Interviewer: The target is a DUF3768 domain-containing protein from Pseudomonadota: MTAARIAELNDAARTSFIGCRVVITKGIAAMDDLDGLYAKVRAFNDFTDRNDPYGEHDLGSVEHEGQTVFWKFDYYDADLLMHSPDASDLAVTCRVLTIMLAEEY

The starting binder is this nanobody: QVQLQESGGGLVQAGGSLRLSCAASGSISRTSMLTWYRQAPGKQREWVATMFGNGFTDYASSVEGRFTLSRDNAKNTVYLQMNSLKPEDTAVYYCNLLDGLRDYWGQGTQVTVSS

Predicted starting complex, target first:
Amino acid sequence: MTAARIAELNDAARTSFIGCRVVITKGIAAMDDLDGLYAKVRAFNDFTDRNDPYGEHDLGSVEHEGQTVFWKFDYYDADLLMHSPDASDLAVTCRVLTIMLAEEY
Amino acid sequence: QVQLQESGGGLVQAGGSLRLSCAASGSISRTSMLTWYRQAPGKQREWVATMFGNGFTDYASSVEGRFTLSRDNAKNTVYLQMNSLKPEDTAVYYCNLLDGLRDYWGQGTQVTVSS
Repeated sequence: MTAARIAELNDAARTSFIGCRVVITKGIAAMDDLDGLYAKVRAFNDFTDRNDPYGEHDLGSVEHEGQTVFWKFDYYDADLLMHSPDASDLAVTCRVLTIMLAEEY
Repeated sequence: QVQLQESGGGLVQAGGSLRLSCAASGSISRTSMLTWYRQAPGKQREWVATMFGNGFTDYASSVEGRFTLSRDNAKNTVYLQMNSLKPEDTAVYYCNLLDGLRDYWGQGTQVTVSS
């Protein structure tokens, strides 16, 4: 039940970029077709037992401009200081969606 | 606060195997990413493989099929099994943990593959 709720909230935030803070890394910001990448992240629905074993829809991988791009959610408390006490509860959670290159770190 | 310690590097002949370990101290979340990078002298750092906190793994094309990530949750350790090693795999291997917006680096472990 909680995993399905988390997936629902993550899908809503990822598809709209509303209800989360979207963070992109320098390598992502430098891509030629950033809007196309955003469209791929927002449209992502390839969740499987292997890449999403907990059913939370909290991360994924896409290929763009010949590079591997990861996206993932992190759940903070409202002050962005600590992990969220309950990722399924919007009132106590700040969602951060990070989009990054695999190569970049 | 998380600290990372790599181990398992060494000298090995081409075609051989090594297993690298990255042990994390401290609490890490399910949404974290642990990534192996490598850097040879005079070259840019190269992505090798990533294990996500939920268990999903992805690999650079240059190592796919030869390198395998695994983990031991009880020891809070991720392993990189490196098989069919080539001289081109010679590098310092680093683990990086991205937990939220904070990243942590290990000090690196040298892997040398002789012909």

Where do they meet?

Designer: Everything here, structures and outcomes alike, is predicted by a structural model, plausible but unconfirmed by measurement. Numbering runs sequentially along each chain, without an antibody scheme.

The nanobody covers target strands carrying Leu59, Phe70, Lys72 and Asp74. Its CDR1 and CDR2 reach the target loop around Asn51 to Glu56, CDR3 lies near target Tyr76, and framework residues Tyr37, Arg45, Trp47 and Trp105 meet the target's C-terminal tail.

Interviewer: What happens on changing the binder's arginine 30 to glycine, in CDR1?

Designer: It is predicted to be very damaging. Arg30 forms a salt bridge with target Glu56 and rests against target Tyr54. Glycine has no side chain for either job, and the mutant cannot be placed reliably on the target.

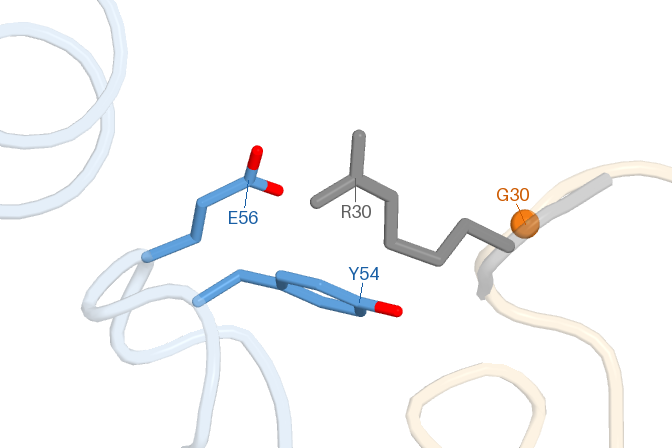
Arginine 30 to glycine beside target Tyr54 and Glu56, with the old side chain gray, the new residue orange and the target blue. Only one of the repeated predictions is pictured each time, with dashes for its possible hydrogen bonds; the text follows the consensus of the predictions, so the two can differ.

Interviewer: And asparagine 54 to glycine, in CDR2?

Designer: A large predicted loss. Binder Asn54 hydrogen-bonds to the backbone of target Asn51 and touches target Pro53, Tyr54 and Leu59. No dependable binding arrangement emerges with glycine, perhaps because that link to the loop is gone.

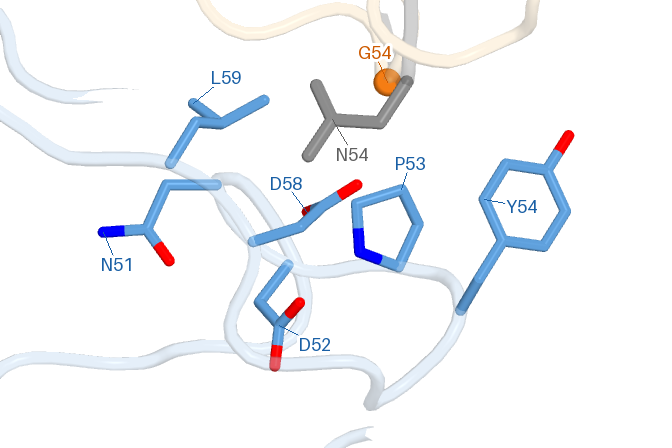
Asparagine 54 to glycine, with target Asn51, Pro53, Tyr54 and Leu59.

Interviewer: Next door in CDR2, what about glycine 53 to tyrosine?

Designer: That is predicted to be advantageous. Glycine makes no consistent contact, whereas tyrosine lies against target Tyr54, Asp58 and Leu59 and hydrogen-bonds to that aspartate. A ring with a polar tip seems to suit this partly greasy, partly acidic patch, although a few nearby contacts drop away. This mutant becomes the running best.

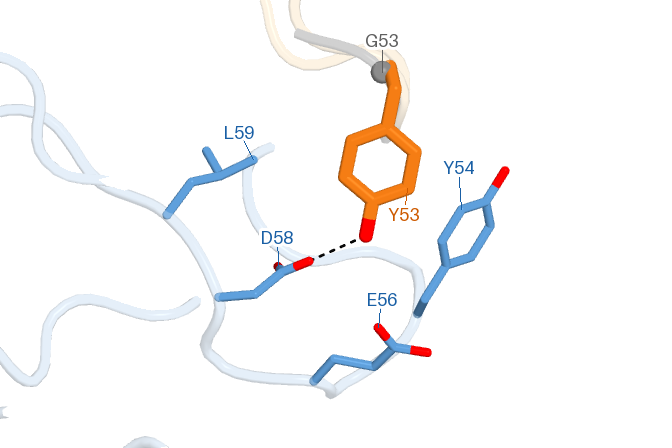
Glycine 53 to tyrosine among target Tyr54, Glu56, Asp58 and Leu59.

Interviewer: Suppose the binder takes threonine 31 to isoleucine, tyrosine 53 to arginine, aspartate 58 to asparagine and leucine 98 to phenylalanine together.

Designer: The predicted loss is large. The substitutions span all three CDRs and replace side chains that hydrogen-bond to target Asp74, Asp58 and Ser61, along with a leucine touching target Lys72, Met100 and Tyr105. The mutant's placement is uncertain, and no single substitution can be blamed.

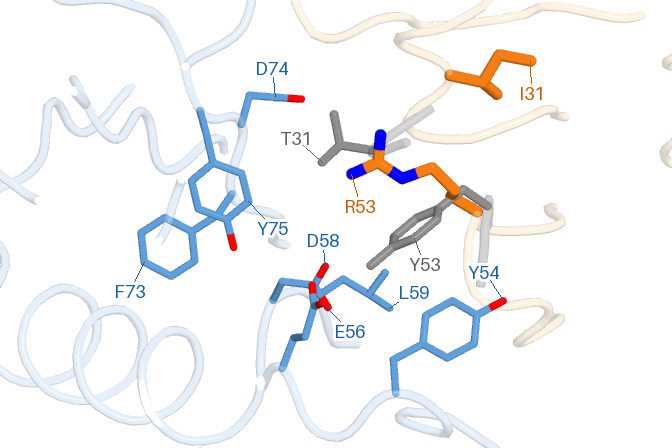
Tyrosine 53 to arginine and threonine 31 to isoleucine, in superposed designs, near target Tyr54, Asp58, Asp74 and Tyr75.

Interviewer: How does phenylalanine 56 to leucine fare, in CDR2?

Designer: It is predicted to be severely damaging. The ring lies against target Arg50, Asn51 and Ser61. Leucine is also hydrophobic, yet gives no trustworthy complex, suggesting that the broad, flat face matters.

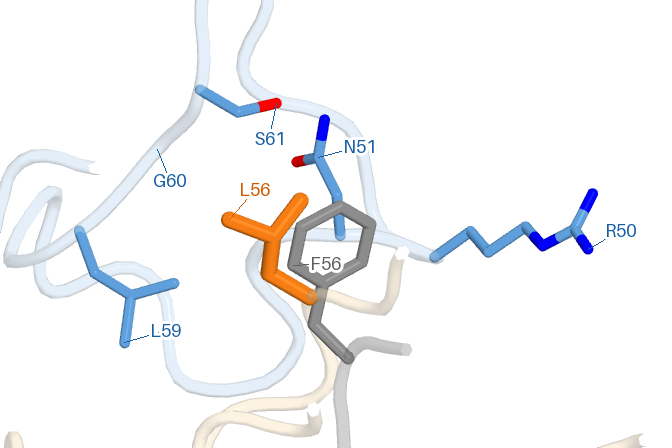
Phenylalanine 56 to leucine beside target Arg50, Asn51 and Ser61.

Interviewer: In CDR3, what does glycine 100 to aspartate do?

Designer: It brings a large predicted loss. The glycine backbone hydrogen-bonds to target Lys72, while the mutant finds no settled position. A negative charge close to target Asp74 may be part of the problem.

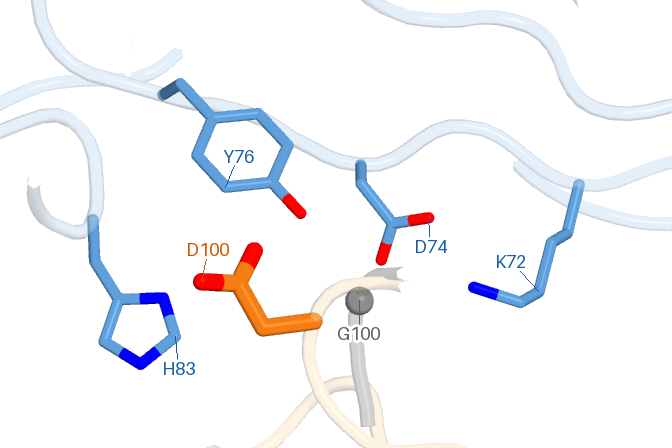
Glycine 100 to aspartate, in superposed designs, near target Lys72, Asp74, Tyr76 and His83.

Interviewer: And the binder's glycine 100 to asparagine?

Designer: This too is predicted to be very damaging, again without a reliable placement. Asparagine is neutral, so charge repulsion cannot explain both results. Short polar side chains may fail to repay the cost of shedding their water here.

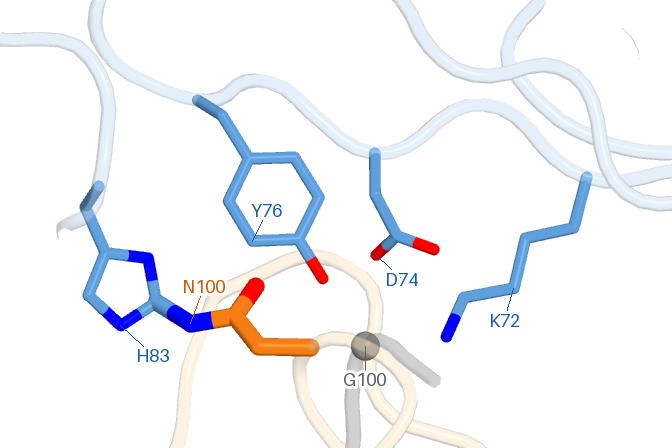
Glycine 100 to asparagine, with target Lys72, Asp74, Tyr76 and His83.

Interviewer: What about glycine 100 to methionine at the same spot?

Designer: A predicted gain. Methionine reaches along target Asp74, Tyr76 and His83, and its backbone hydrogen-bonds to target Tyr76 instead of Lys72. So there is room for a side chain, and a long, flexible, nonpolar one appears to suit the nearby rings. Binder Thr31 picks up a backbone hydrogen bond to target Lys72, though binder Tyr53 loses its bond to target Asp58. Met100 joins Tyr53 in the running best.

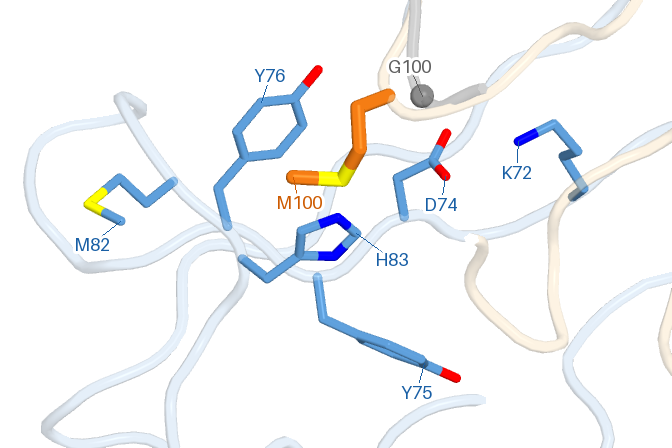
Glycine 100 to methionine among target Lys72, Asp74, Tyr76 and His83.

Interviewer: Back in CDR2, how does asparagine 54 to tyrosine turn out?

Designer: It is predicted to be highly damaging. The amide that bonds to the backbone of target Asn51 is removed, and no convincing complex forms. The much larger ring may be hard to fit against that loop.

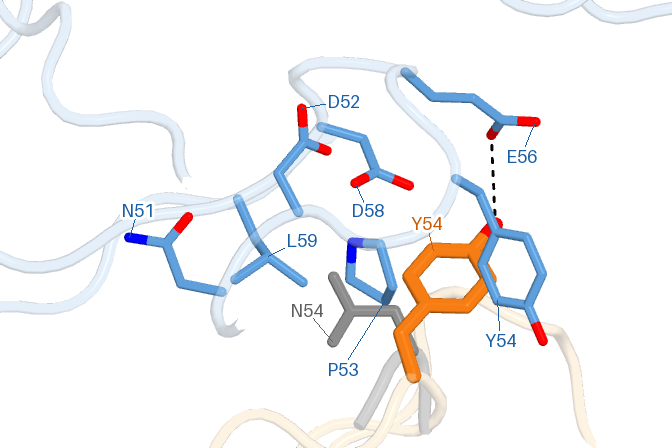
Asparagine 54 to tyrosine beside target Asn51, Pro53, Tyr54 and Leu59.

Interviewer: Now take the binder's aspartate 58 to serine, leucine 98 to arginine, leucine 101 to phenylalanine and aspartate 103 to glycine.

Designer: Together they are predicted to be advantageous, and all four enter the running best. In CDR3, Leu101 touches target Val23 and Thr98, whereas Phe101 nestles against target Tyr76, Leu81, Met82 and His83. Arg98 only grazes target Tyr105, giving up leucine's contacts with target Lys72 and Met100, and Gly103 loses aspartate's contact with that tyrosine. In CDR2, Ser58 stays against target Phe70.

The new aromatic contact may help, as may shedding negative charge opposite an acidic site, but the combined result cannot apportion the credit.

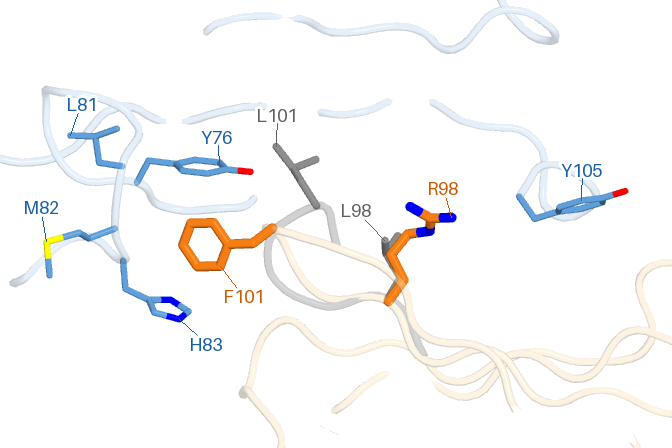
Leucine 101 to phenylalanine and leucine 98 to arginine, in superposed designs, with target Tyr76, Leu81, Met82, His83 and Tyr105.

Interviewer: What follows from phenylalanine 101 to methionine alone, in CDR3?

Designer: A predicted loss. Methionine keeps target Tyr76 but lets go of Leu81, Met82 and His83, and binder Met100 loses its backbone hydrogen bond. This suggests that the ring itself contributes, spanning the patch and perhaps steadying its neighbour.

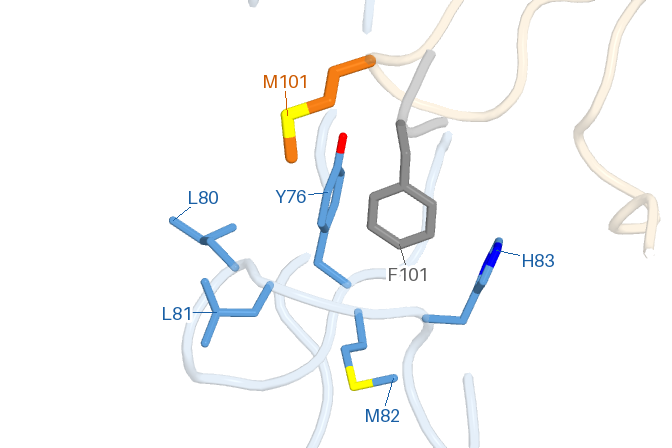
Phenylalanine 101 to methionine near target Tyr76, Leu81, Met82 and His83.

Interviewer: And the binder's methionine 100 to asparagine?

Designer: That is predicted to be damaging. Asparagine hydrogen-bonds to target Asp74 and Tyr76, but no longer lies against the Tyr76 and His83 side of the patch. Binder Asn54 also loses its bond to target Asn51. New polar bonds apparently do not make up for methionine's packing.

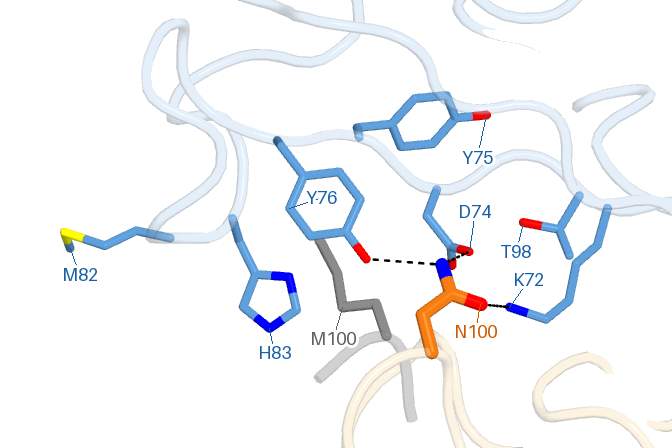
Methionine 100 to asparagine, with target Asp74, Tyr76 and His83.

Interviewer: How about tyrosine 53 to lysine, in CDR2?

Designer: The prediction is a loss. In the running best, Tyr53 touches target Tyr54 and Leu59 and hydrogen-bonds to target Glu56 and Asp58. Lysine could in principle pair with those acids, yet makes no lasting contact. Opposite charge alone seems a poor replacement for the ring's fit.

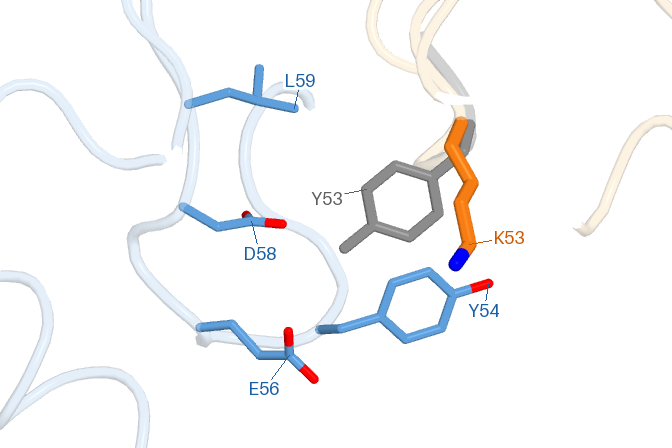
Tyrosine 53 to lysine among target Tyr54, Glu56, Asp58 and Leu59.

Interviewer: What does the binder's asparagine 54 to serine do?

Designer: It is predicted to be damaging. Serine still touches target Pro53 and Tyr54, but the hydrogen bond to the backbone of target Asn51 disappears. Its hydroxyl probably cannot reach as far as the amide.

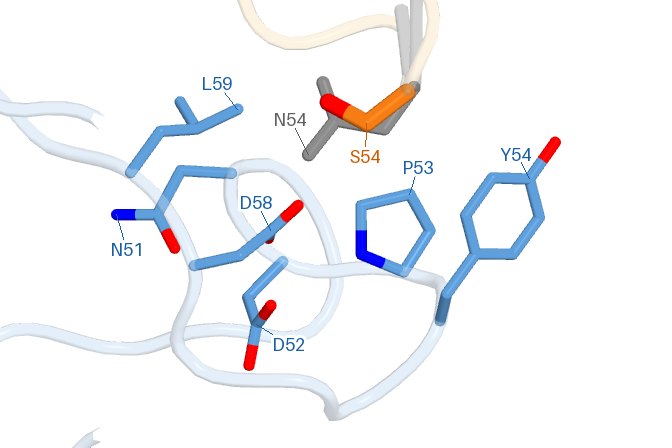
Asparagine 54 to serine beside target Asn51, Pro53 and Tyr54.

Interviewer: And methionine 100 to tyrosine, in CDR3?

Designer: A large predicted loss. Tyrosine keeps contact with target Asp74, Tyr76 and His83, and hydrogen-bonds to the backbone of target Tyr75, so the local contacts hardly explain the severity. However, the backbone bond to target Tyr76 goes, binder Asn54 loses target Asn51 and Pro53, and binder Phe101 loses target Met82. The rigid ring may shift the wider interface.

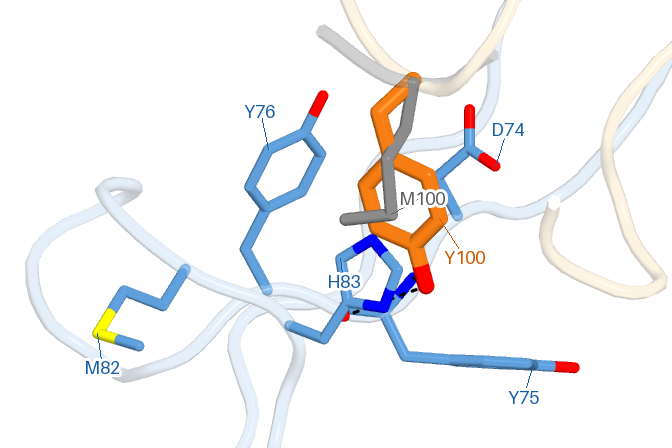
Methionine 100 to tyrosine near target Asp74, Tyr75, Tyr76 and His83.

Interviewer: What about asparagine 54 to valine, in CDR2?

Designer: This substitution is predicted to be damaging. Like serine, valine preserves the contacts with target Pro53 and Tyr54 without the bond to target Asn51. No other contacts change, which strengthens the inference that this hydrogen bond matters.

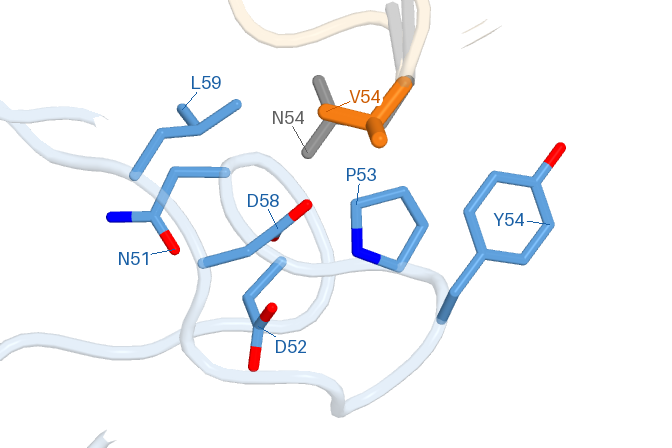
Asparagine 54 to valine, with target Asn51, Pro53 and Tyr54.

Interviewer: Suppose the binder combines phenylalanine 52 to tyrosine, tyrosine 53 to phenylalanine, serine 58 to lysine and methionine 100 to phenylalanine.

Designer: The set is predicted to be very damaging, and leaves the binding geometry unresolved. It adds a hydroxyl to a ring touching target Leu59, Phe70 and Lys72, and removes the hydroxyl near target Glu56 and Asp58. It also puts a long charged chain by target Phe70 and a ring in place of the flexible methionine. Any of these could contribute.

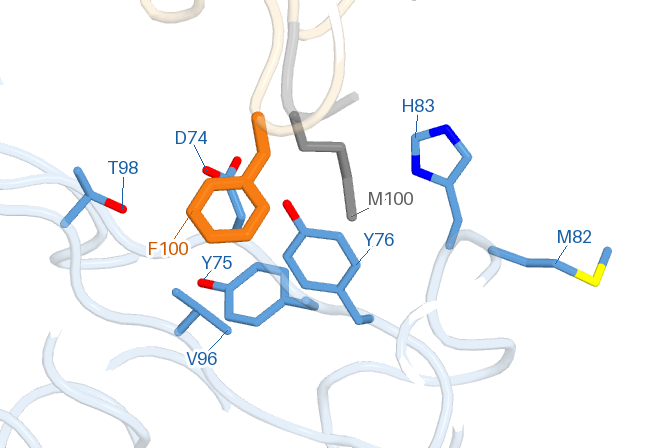
Methionine 100 to phenylalanine, in superposed designs, near target Asp74, Tyr76 and His83.

Interviewer: And the binder's methionine 100 to glycine?

Designer: That reversal is a predicted loss. Glycine merely brushes target Tyr76, and binder Phe101 slips away from target Met82 and His83. Methionine appears both to supply its own contacts and to support the adjacent ring.

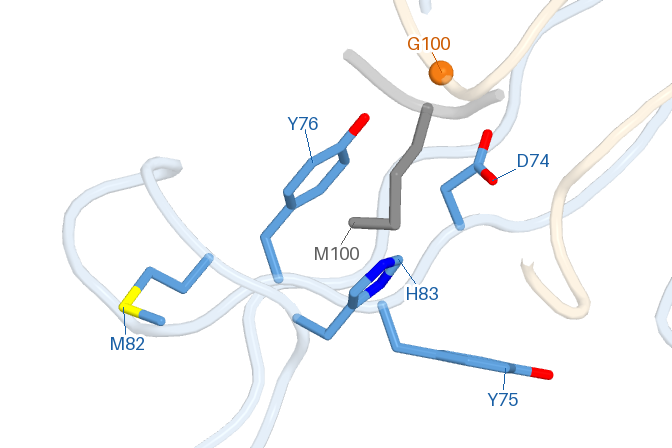
Methionine 100 to glycine beside target Asp74, Tyr76, Met82 and His83.

Interviewer: Which design comes out best overall?

Designer: The one carrying Tyr53, Ser58, Arg98, Met100, Phe101 and Gly103, a large predicted gain over the start, with a confidently modelled interface. Its sequence is: QVQLQESGGGLVQAGGSLRLSCAASGSISRTSMLTWYRQAPGKQREWVATMFYNGFTSYASSVEGRFTLSRDNAKNTVYLQMNSLKPEDTAVYYCNLRDMFRGYWGQGTQVTVSS

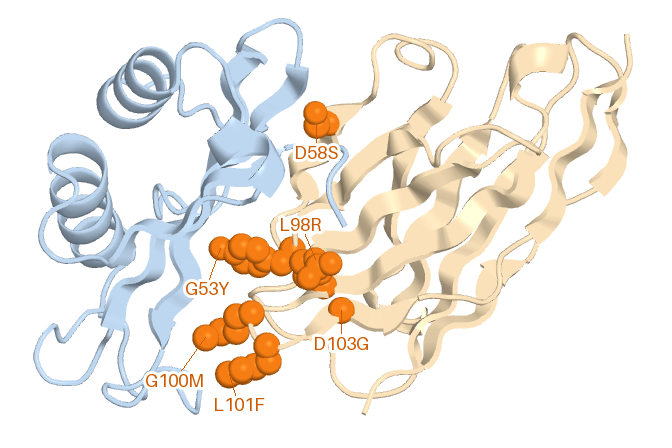
The whole final complex, with the target pale blue, the binder pale orange and side chains that differ from the start as orange spheres.

Interviewer: So what does this target want from a binder?

Designer: The predictions favor a grip on two patches. At the first, the binder uses Arg30 to pair with target Glu56, Tyr53 to offer a ring and hydrogen bonds around target Asp58, Asn54 to reach the backbone of target Asn51, and Phe56 to provide a flat aromatic face.

At the second, around target Tyr76 and His83, they favor flexible, nonpolar methionine at binder position 100 beside phenylalanine at 101. Binder Thr50 and Phe52 cover target Phe70 and the framework holds the target's tail, though no mutant isolates those roles, or those of binder Ser58, Arg98 and Gly103.

The predictions argue against stripping the side chain from binder position 30, replacing the amide at 54, or trading the rings at 53, 56 and 101 for flexible chains. At position 100, they disfavor glycine, short polar side chains and bulky tyrosine, even where the replacement makes hydrogen bonds of its own.